# Fitting a minibinder to an FHA domain-containing protein

How can one small binder suit a surface that is partly charged and partly greasy? This FHA domain-containing protein presents a helix that begins rich in lysine and arginine, then turns largely hydrophobic. Charged groups need polar partners, while the nonpolar stretch calls for side chains of complementary shape.

Target sequence: MSNYRLKGASGPVINQAFKLGVKTLIGRADDCDLRLDVEGMAPRHAEIQENDDGSLVLVNLDPAAETLLNGESVQTANLASGDEIRIANCRWVLQAPGLRPEKVLTKEAVRARRSYIPWLIVGGLLAAATIAWYRGLLPF

Starting binder, 74 residues with two helices: SPFKRMPMKLLYKFLIFHREILTKFYNEDVEAYKEAEDDEEYKEELEEQIRILFALIGFNPYNIKEVIEILEEN

All structures and binding outcomes here are computational estimates, with no measurements behind them. Each mutant is built on and compared with the baseline, the best binder so far.

## M6->L and L22->W

What follows from M6->L and L22->W in the binder's first helix?

Computed binding drops sharply. Originally, M6 grazes target T130 and Y134, while L22 rests against target L120. Tryptophan may be too bulky here, but the mutant has no reliable pose to check.

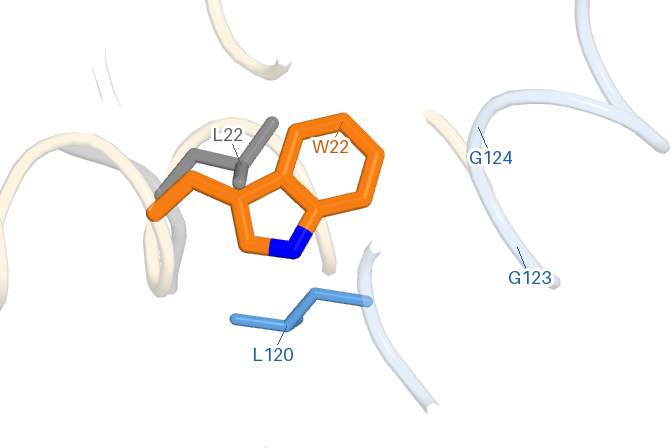
L22->W near target L120, G123 and G124, with the old side chain gray, the new one orange and target residues blue. Here and below, any dashes link polar atoms that lie close in one sampled model; the text goes by what most predictions agree on, which may be fewer bonds.

## E28->K and Y42->M

How does the binder fare with E28->K in the first helix and Y42->M in the second?

Predicted binding is greatly reduced, and the pose becomes uncertain. E28 normally forms a salt bridge with target R113, which lysine could repel. Methionine also removes the ring lying against target K107 and V110, so either mutation could contribute.

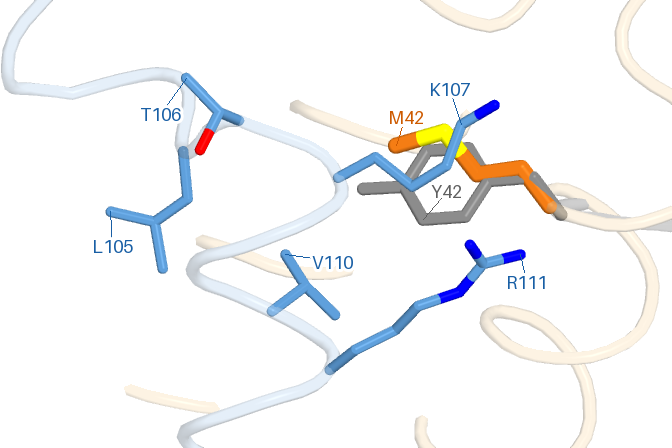
Y42->M near target K107, V110 and R111.

## E28->R and D39->S

What about E28->R with the loop mutation D39->S?

The mutant badly underperforms in silico and finds no dependable pose. Both acids that paired with target R113 and K107 from these positions are gone, plausibly weakening attraction to the basic stretch.

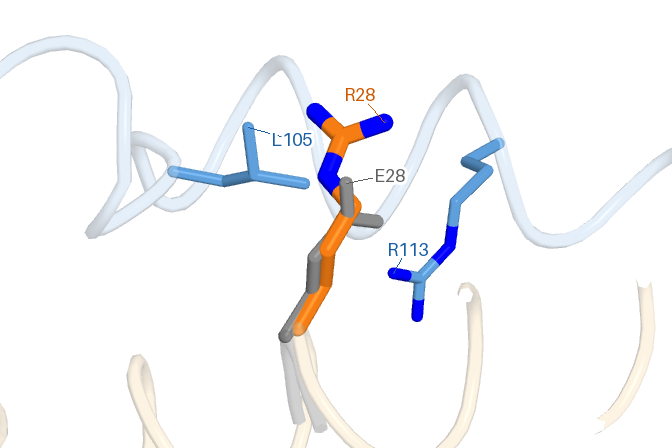
E28->R near target L105 and R113.

## F25->D and Y42->L

What comes of replacing two aromatic residues through F25->D and Y42->L?

Computed binding falls steeply, with no trustworthy placement. In the baseline, F25 nestles against target R113, Y116 and L120. Aspartate might complement the arginine but cannot replace that broad nonpolar surface, and Y42 loses its ring too.

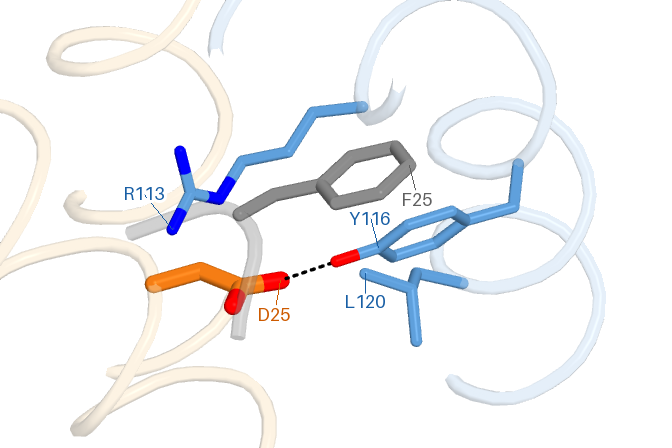
F25->D near target R113, Y116 and L120.

## Y42->L and N74->Q

How does Y42->L do alongside N74->Q at the binder's tail?

Predicted binding is reduced. Leucine still touches target K107 and V110, and position 74 makes no lasting contact either way. The binder shifts and its Q49 loses a hydrogen bond to target R113, hinting that leucine seats it differently.

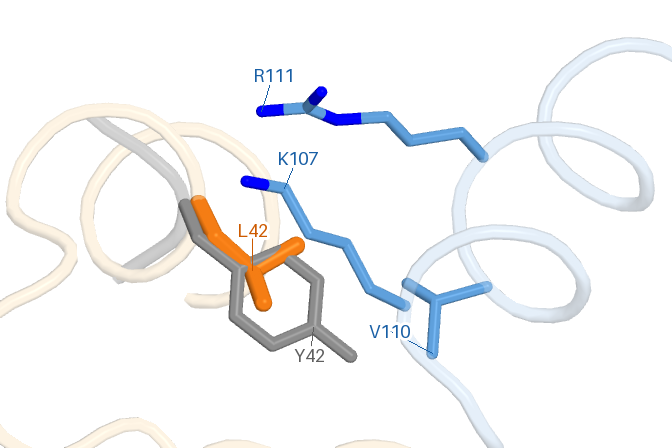
Y42->L near target K107, V110 and R111.

## P7->V and E35->A

What do P7->V and E35->A do in the first helix?

Computed binding goes up, and this mutant becomes the baseline. V7 reaches target W133, where proline made no steady contact, while A35 keeps the contact with target V104. The binder also shifts to meet target P63, Q75 and N78. Both new residues suit a helix and a nonpolar neighbor, so either may help.

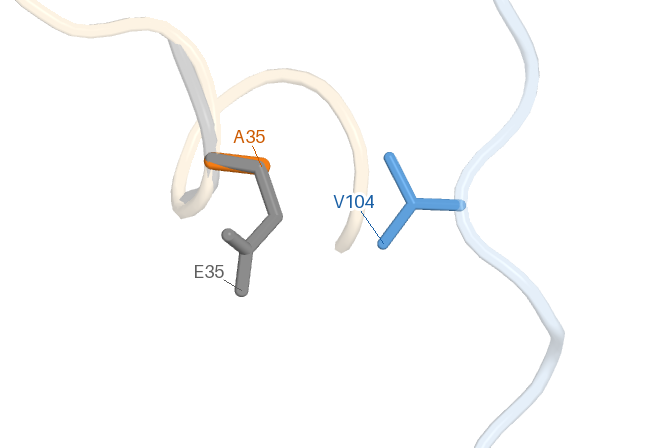
E35->A beside target V104.

## L15->I and N63->D

What is the effect of L15->I with N63->D in the second helix?

Predicted binding is reduced. Position 15 still only brushes target A127, while position 63 trades packing on target I131 for a salt bridge with R135. The shifted binder loses target P63, Q75 and N78, which may outweigh the new charge pair.

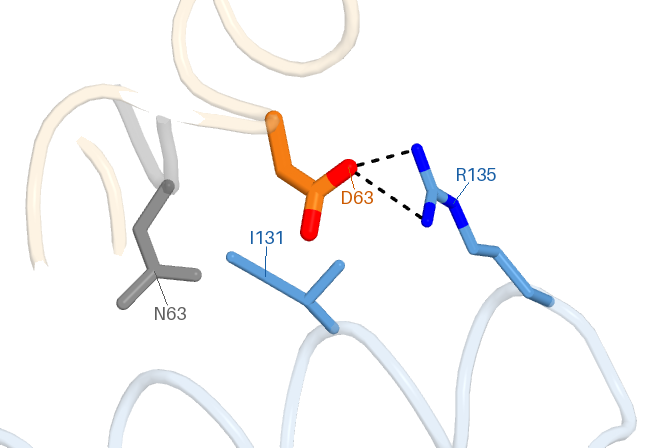
N63->D near target I131 and R135.

## F14->Y and I70->V

How do F14->Y and I70->V, one in each helix, play out?

The mutant underperforms in silico. Y14 still lies against target G123, but the shorter valine no longer reaches target Y134 and R135. The pose moves and the binder's F3 and V7 leave target W133, suggesting looser packing at this end.

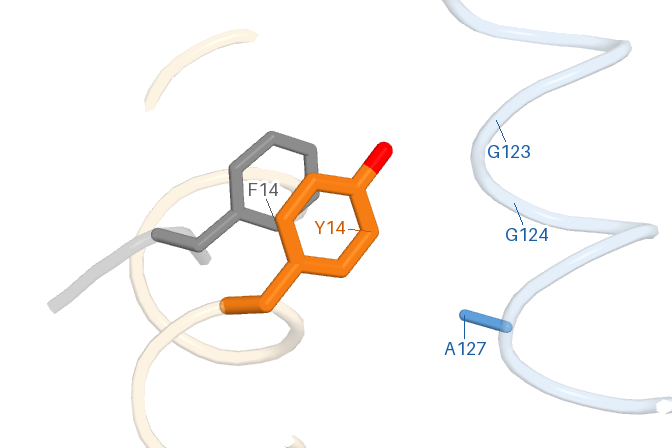
F14->Y near target G123, G124 and A127.

## K4->F and F54->S

What happens with K4->F near the binder's start and F54->S in its second helix?

Computed binding goes down heavily. F4 contacts target Y134 and L138, whereas lysine covered W133 and Y134. Serine loses a glancing contact with target Q75. The shifted binder's F3 and V7 also leave W133, possibly costing more than the new ring supplies.

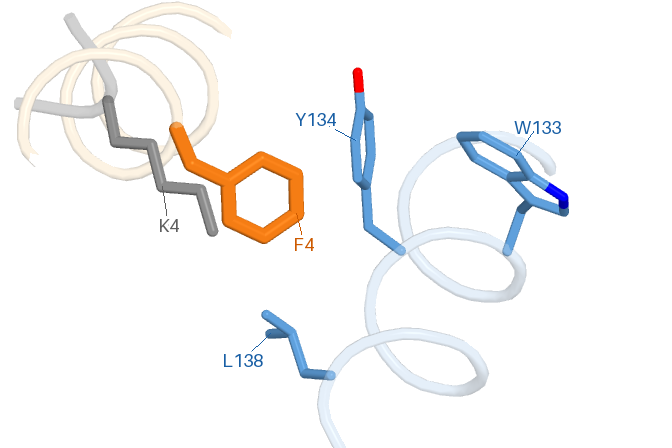
K4->F near target W133, Y134 and L138.

## T23->I and Q49->E

Where do T23->I and Q49->E leave the binder?

Predicted binding is reduced. E49 turns a hydrogen bond with target R113 into a salt bridge but loses packing on R114. I23 loses threonine's light contact with target T76 and N78, and the pose shifts. An added salt bridge apparently does not guarantee a better fit.

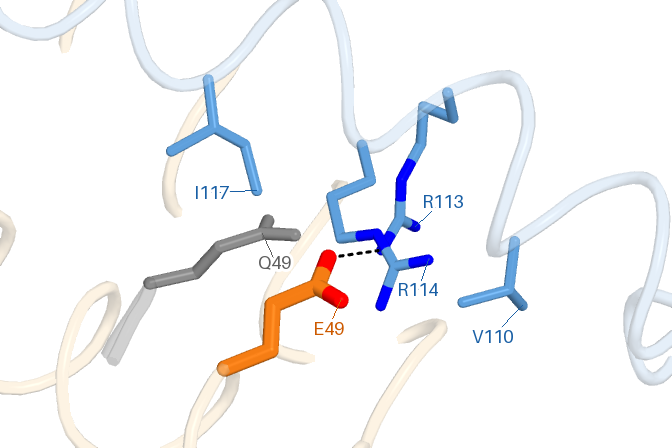
Q49->E near target R113, R114 and I117.

## A32->E and N63->L

What results from A32->E in the first helix and N63->L in the second?

Predicted binding is essentially unchanged, so the baseline stays. Leucine adds target A128 to asparagine's contact with I131. Meanwhile, binder positions 32 and 35 both lose touch with target V104, so gains and losses may cancel.

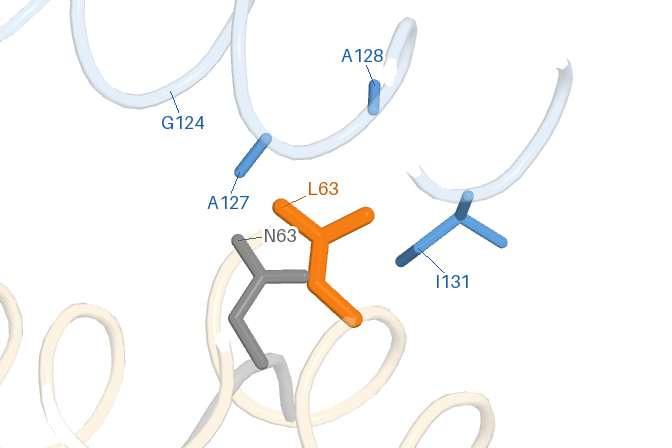
N63->L near target A127, A128 and I131.

## L53->Y and N63->L

And if N63->L is paired with L53->Y in the same helix?

This mutant outperforms the baseline in silico and replaces it. Y53 packs against target I117, where leucine only skimmed L120, and L63 again covers target A128 and I131. Fuller hydrophobic coverage probably helps, despite lost hydrogen bonds to target R113. Neither mutation is tested alone.

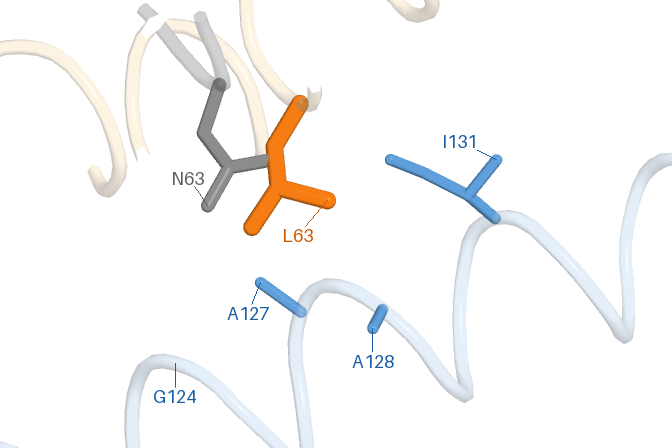
N63->L near target G124, A128 and I131.

## D29->E and L63->F

What does enlarging two side chains through D29->E and L63->F do?

Computed binding goes down. E29 keeps the salt bridge to target R113 and adds V110, while F63 adds target A127. However, the binder's L15 and I21 lose target A127 and L120, so the extra bulk may disturb neighboring packing.

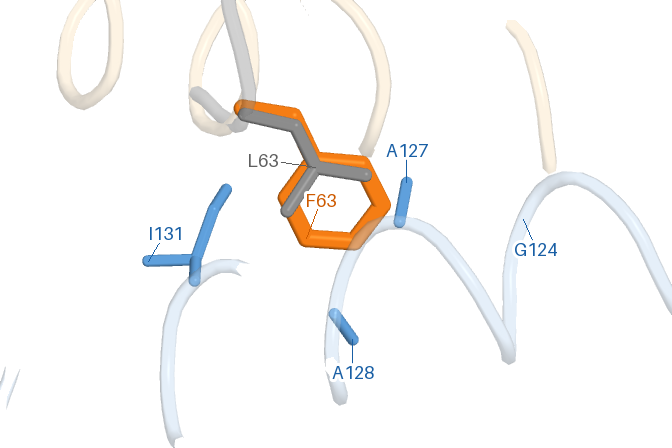
L63->F near target A127, A128 and I131.

## L22->W and P61->K

How does L22->W fare with P61->K in the second helix?

Predicted binding is much reduced. W22 touches target I117 as well as L120, but lysine loses proline's contact with target P63. Contacts with target T76, A77 and N78 also disappear. Both W22 mutants do poorly, suggesting crowding, though each carries another mutation.

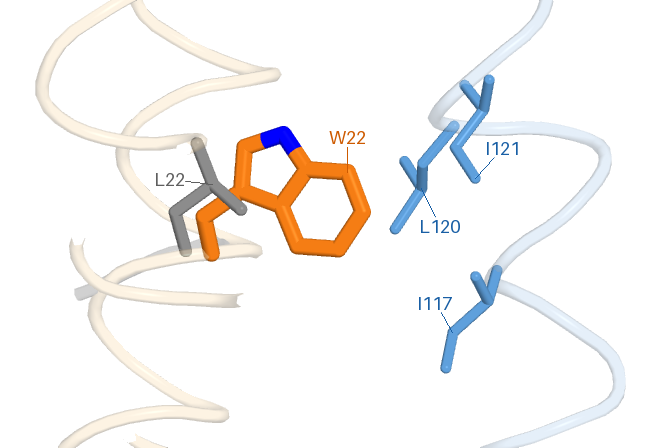
L22->W near target I117, L120 and I121.

## Y26->D and E28->S

What follows from the nearby first-helix mutations Y26->D and E28->S?

The mutant underperforms by a wide margin in silico. Y26 gives up target T76, E28 gives up target L105 and R113, and the binder shifts. Any relief from removing an acid near target E102 seems too small to compensate.

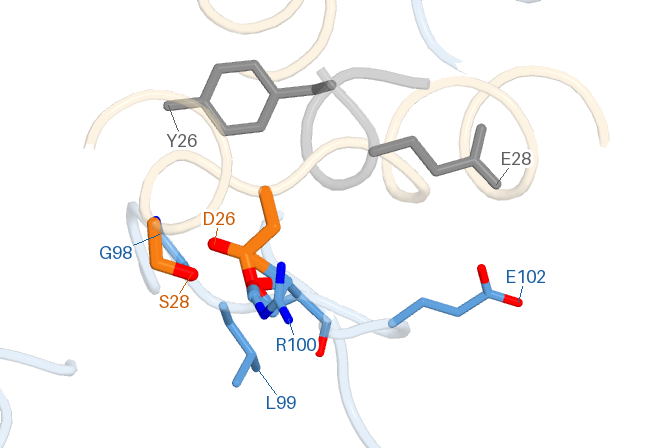
Y26->D and E28->S with target G98, L99, R100 and E102.

## D29->N and L63->E

What if D29->N removes one negative charge and L63->E adds another?

Computed binding plunges. Asparagine loses the salt bridge to target R113. Glutamate abandons target A128 and I131 and scarcely reaches R135. Each mutation appears to remove chemistry suited to its part of the helix.

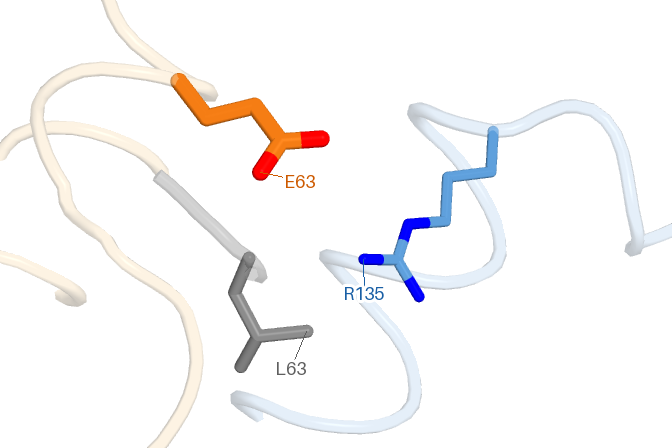
L63->E near target R135.

## L11->V and E45->Q

How does the binder respond to L11->V in the first helix and E45->Q in the second?

Predicted binding is about unchanged, and the baseline stands. Valine keeps target T130 and I131 but loses A127, which the binder's F14 picks up. Glutamine forfeits the salt bridge to target R111, suggesting that this pair is dispensable.

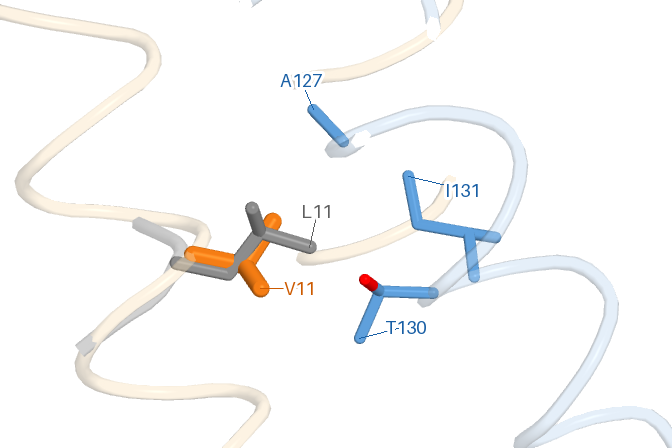
L11->V near target A127, T130 and I131.

## E28->L and E66->S

What comes of replacing two acids through E28->L and E66->S?

Computed binding goes down. L28 packs against target V104 and R113, and S66 still touches target I131. The salt bridges to R113 and R135 are gone, however, and packing alone seems unable to replace them.

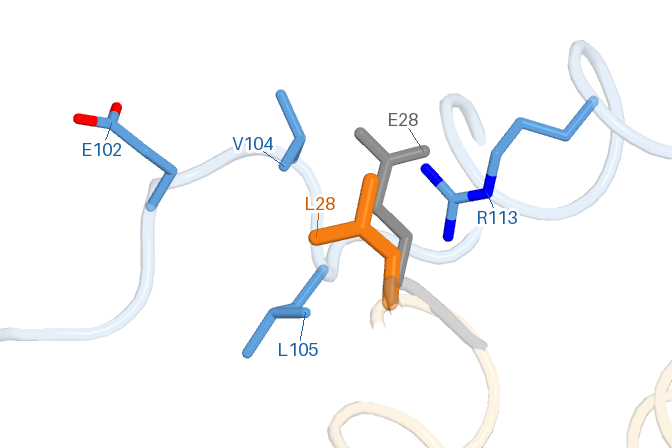
E28->L near target V104, L105 and R113.

## Y53->G and E66->Q

What do Y53->G and E66->Q do in the second helix?

Predicted binding is reduced. Glycine loses target I117 and may loosen the binder's helix. Glutamine keeps target I131 but offers R135 a hydrogen bond in place of a salt bridge. Either change could be responsible.

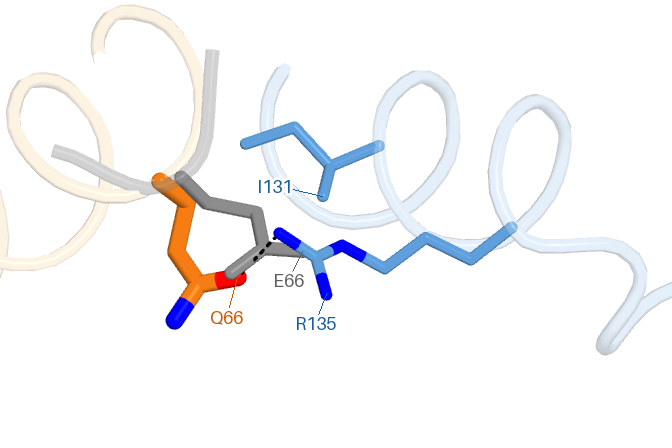
E66->Q near target I131 and R135.

## What this target wants from a binder

The best design carries P7->V, E35->A, L53->Y and N63->L. Its predicted binding is far better than the starting binder's, and its interface is modelled with confidence.

Final sequence: SPFKRMVMKLLYKFLIFHREILTKFYNEDVEAYKAAEDDEEYKEELEEQIRIYFALIGFNPYLIKEVIEILEEN

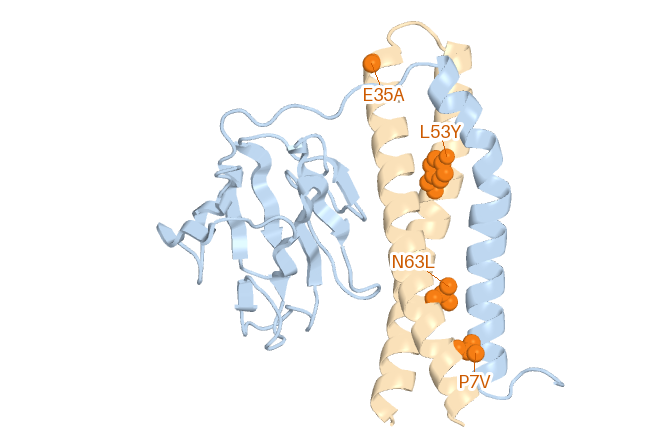
The final complex, with the target pale blue, the binder pale orange and the mutated side chains as orange spheres.

Because mutations come in pairs, individual preferences remain inferences. Along the hydrophobic stretch, the predictions favor well-fitted nonpolar surfaces: binder V7 on target W133, L22 and F25 on L120, Y53 on I117, L63 on A128 and I131, and I70 on Y134.

They also favor acids at binder positions 28 and 29 for target R113, at 66 for R135, and possibly at 39 for K107. Tyrosine at 42 and alanine at 35 suit this pose, while the acid at 45 looks less important. Binder Y26, N27 and P61 supply a second patch, on target T76, N78 and P63, which is often partly lost in poorer mutants.

The predictions argue against positive charge at binder position 28, acids at 25 or 63, extra bulk at 22 or 63, and new contacts gained at the expense of established packing.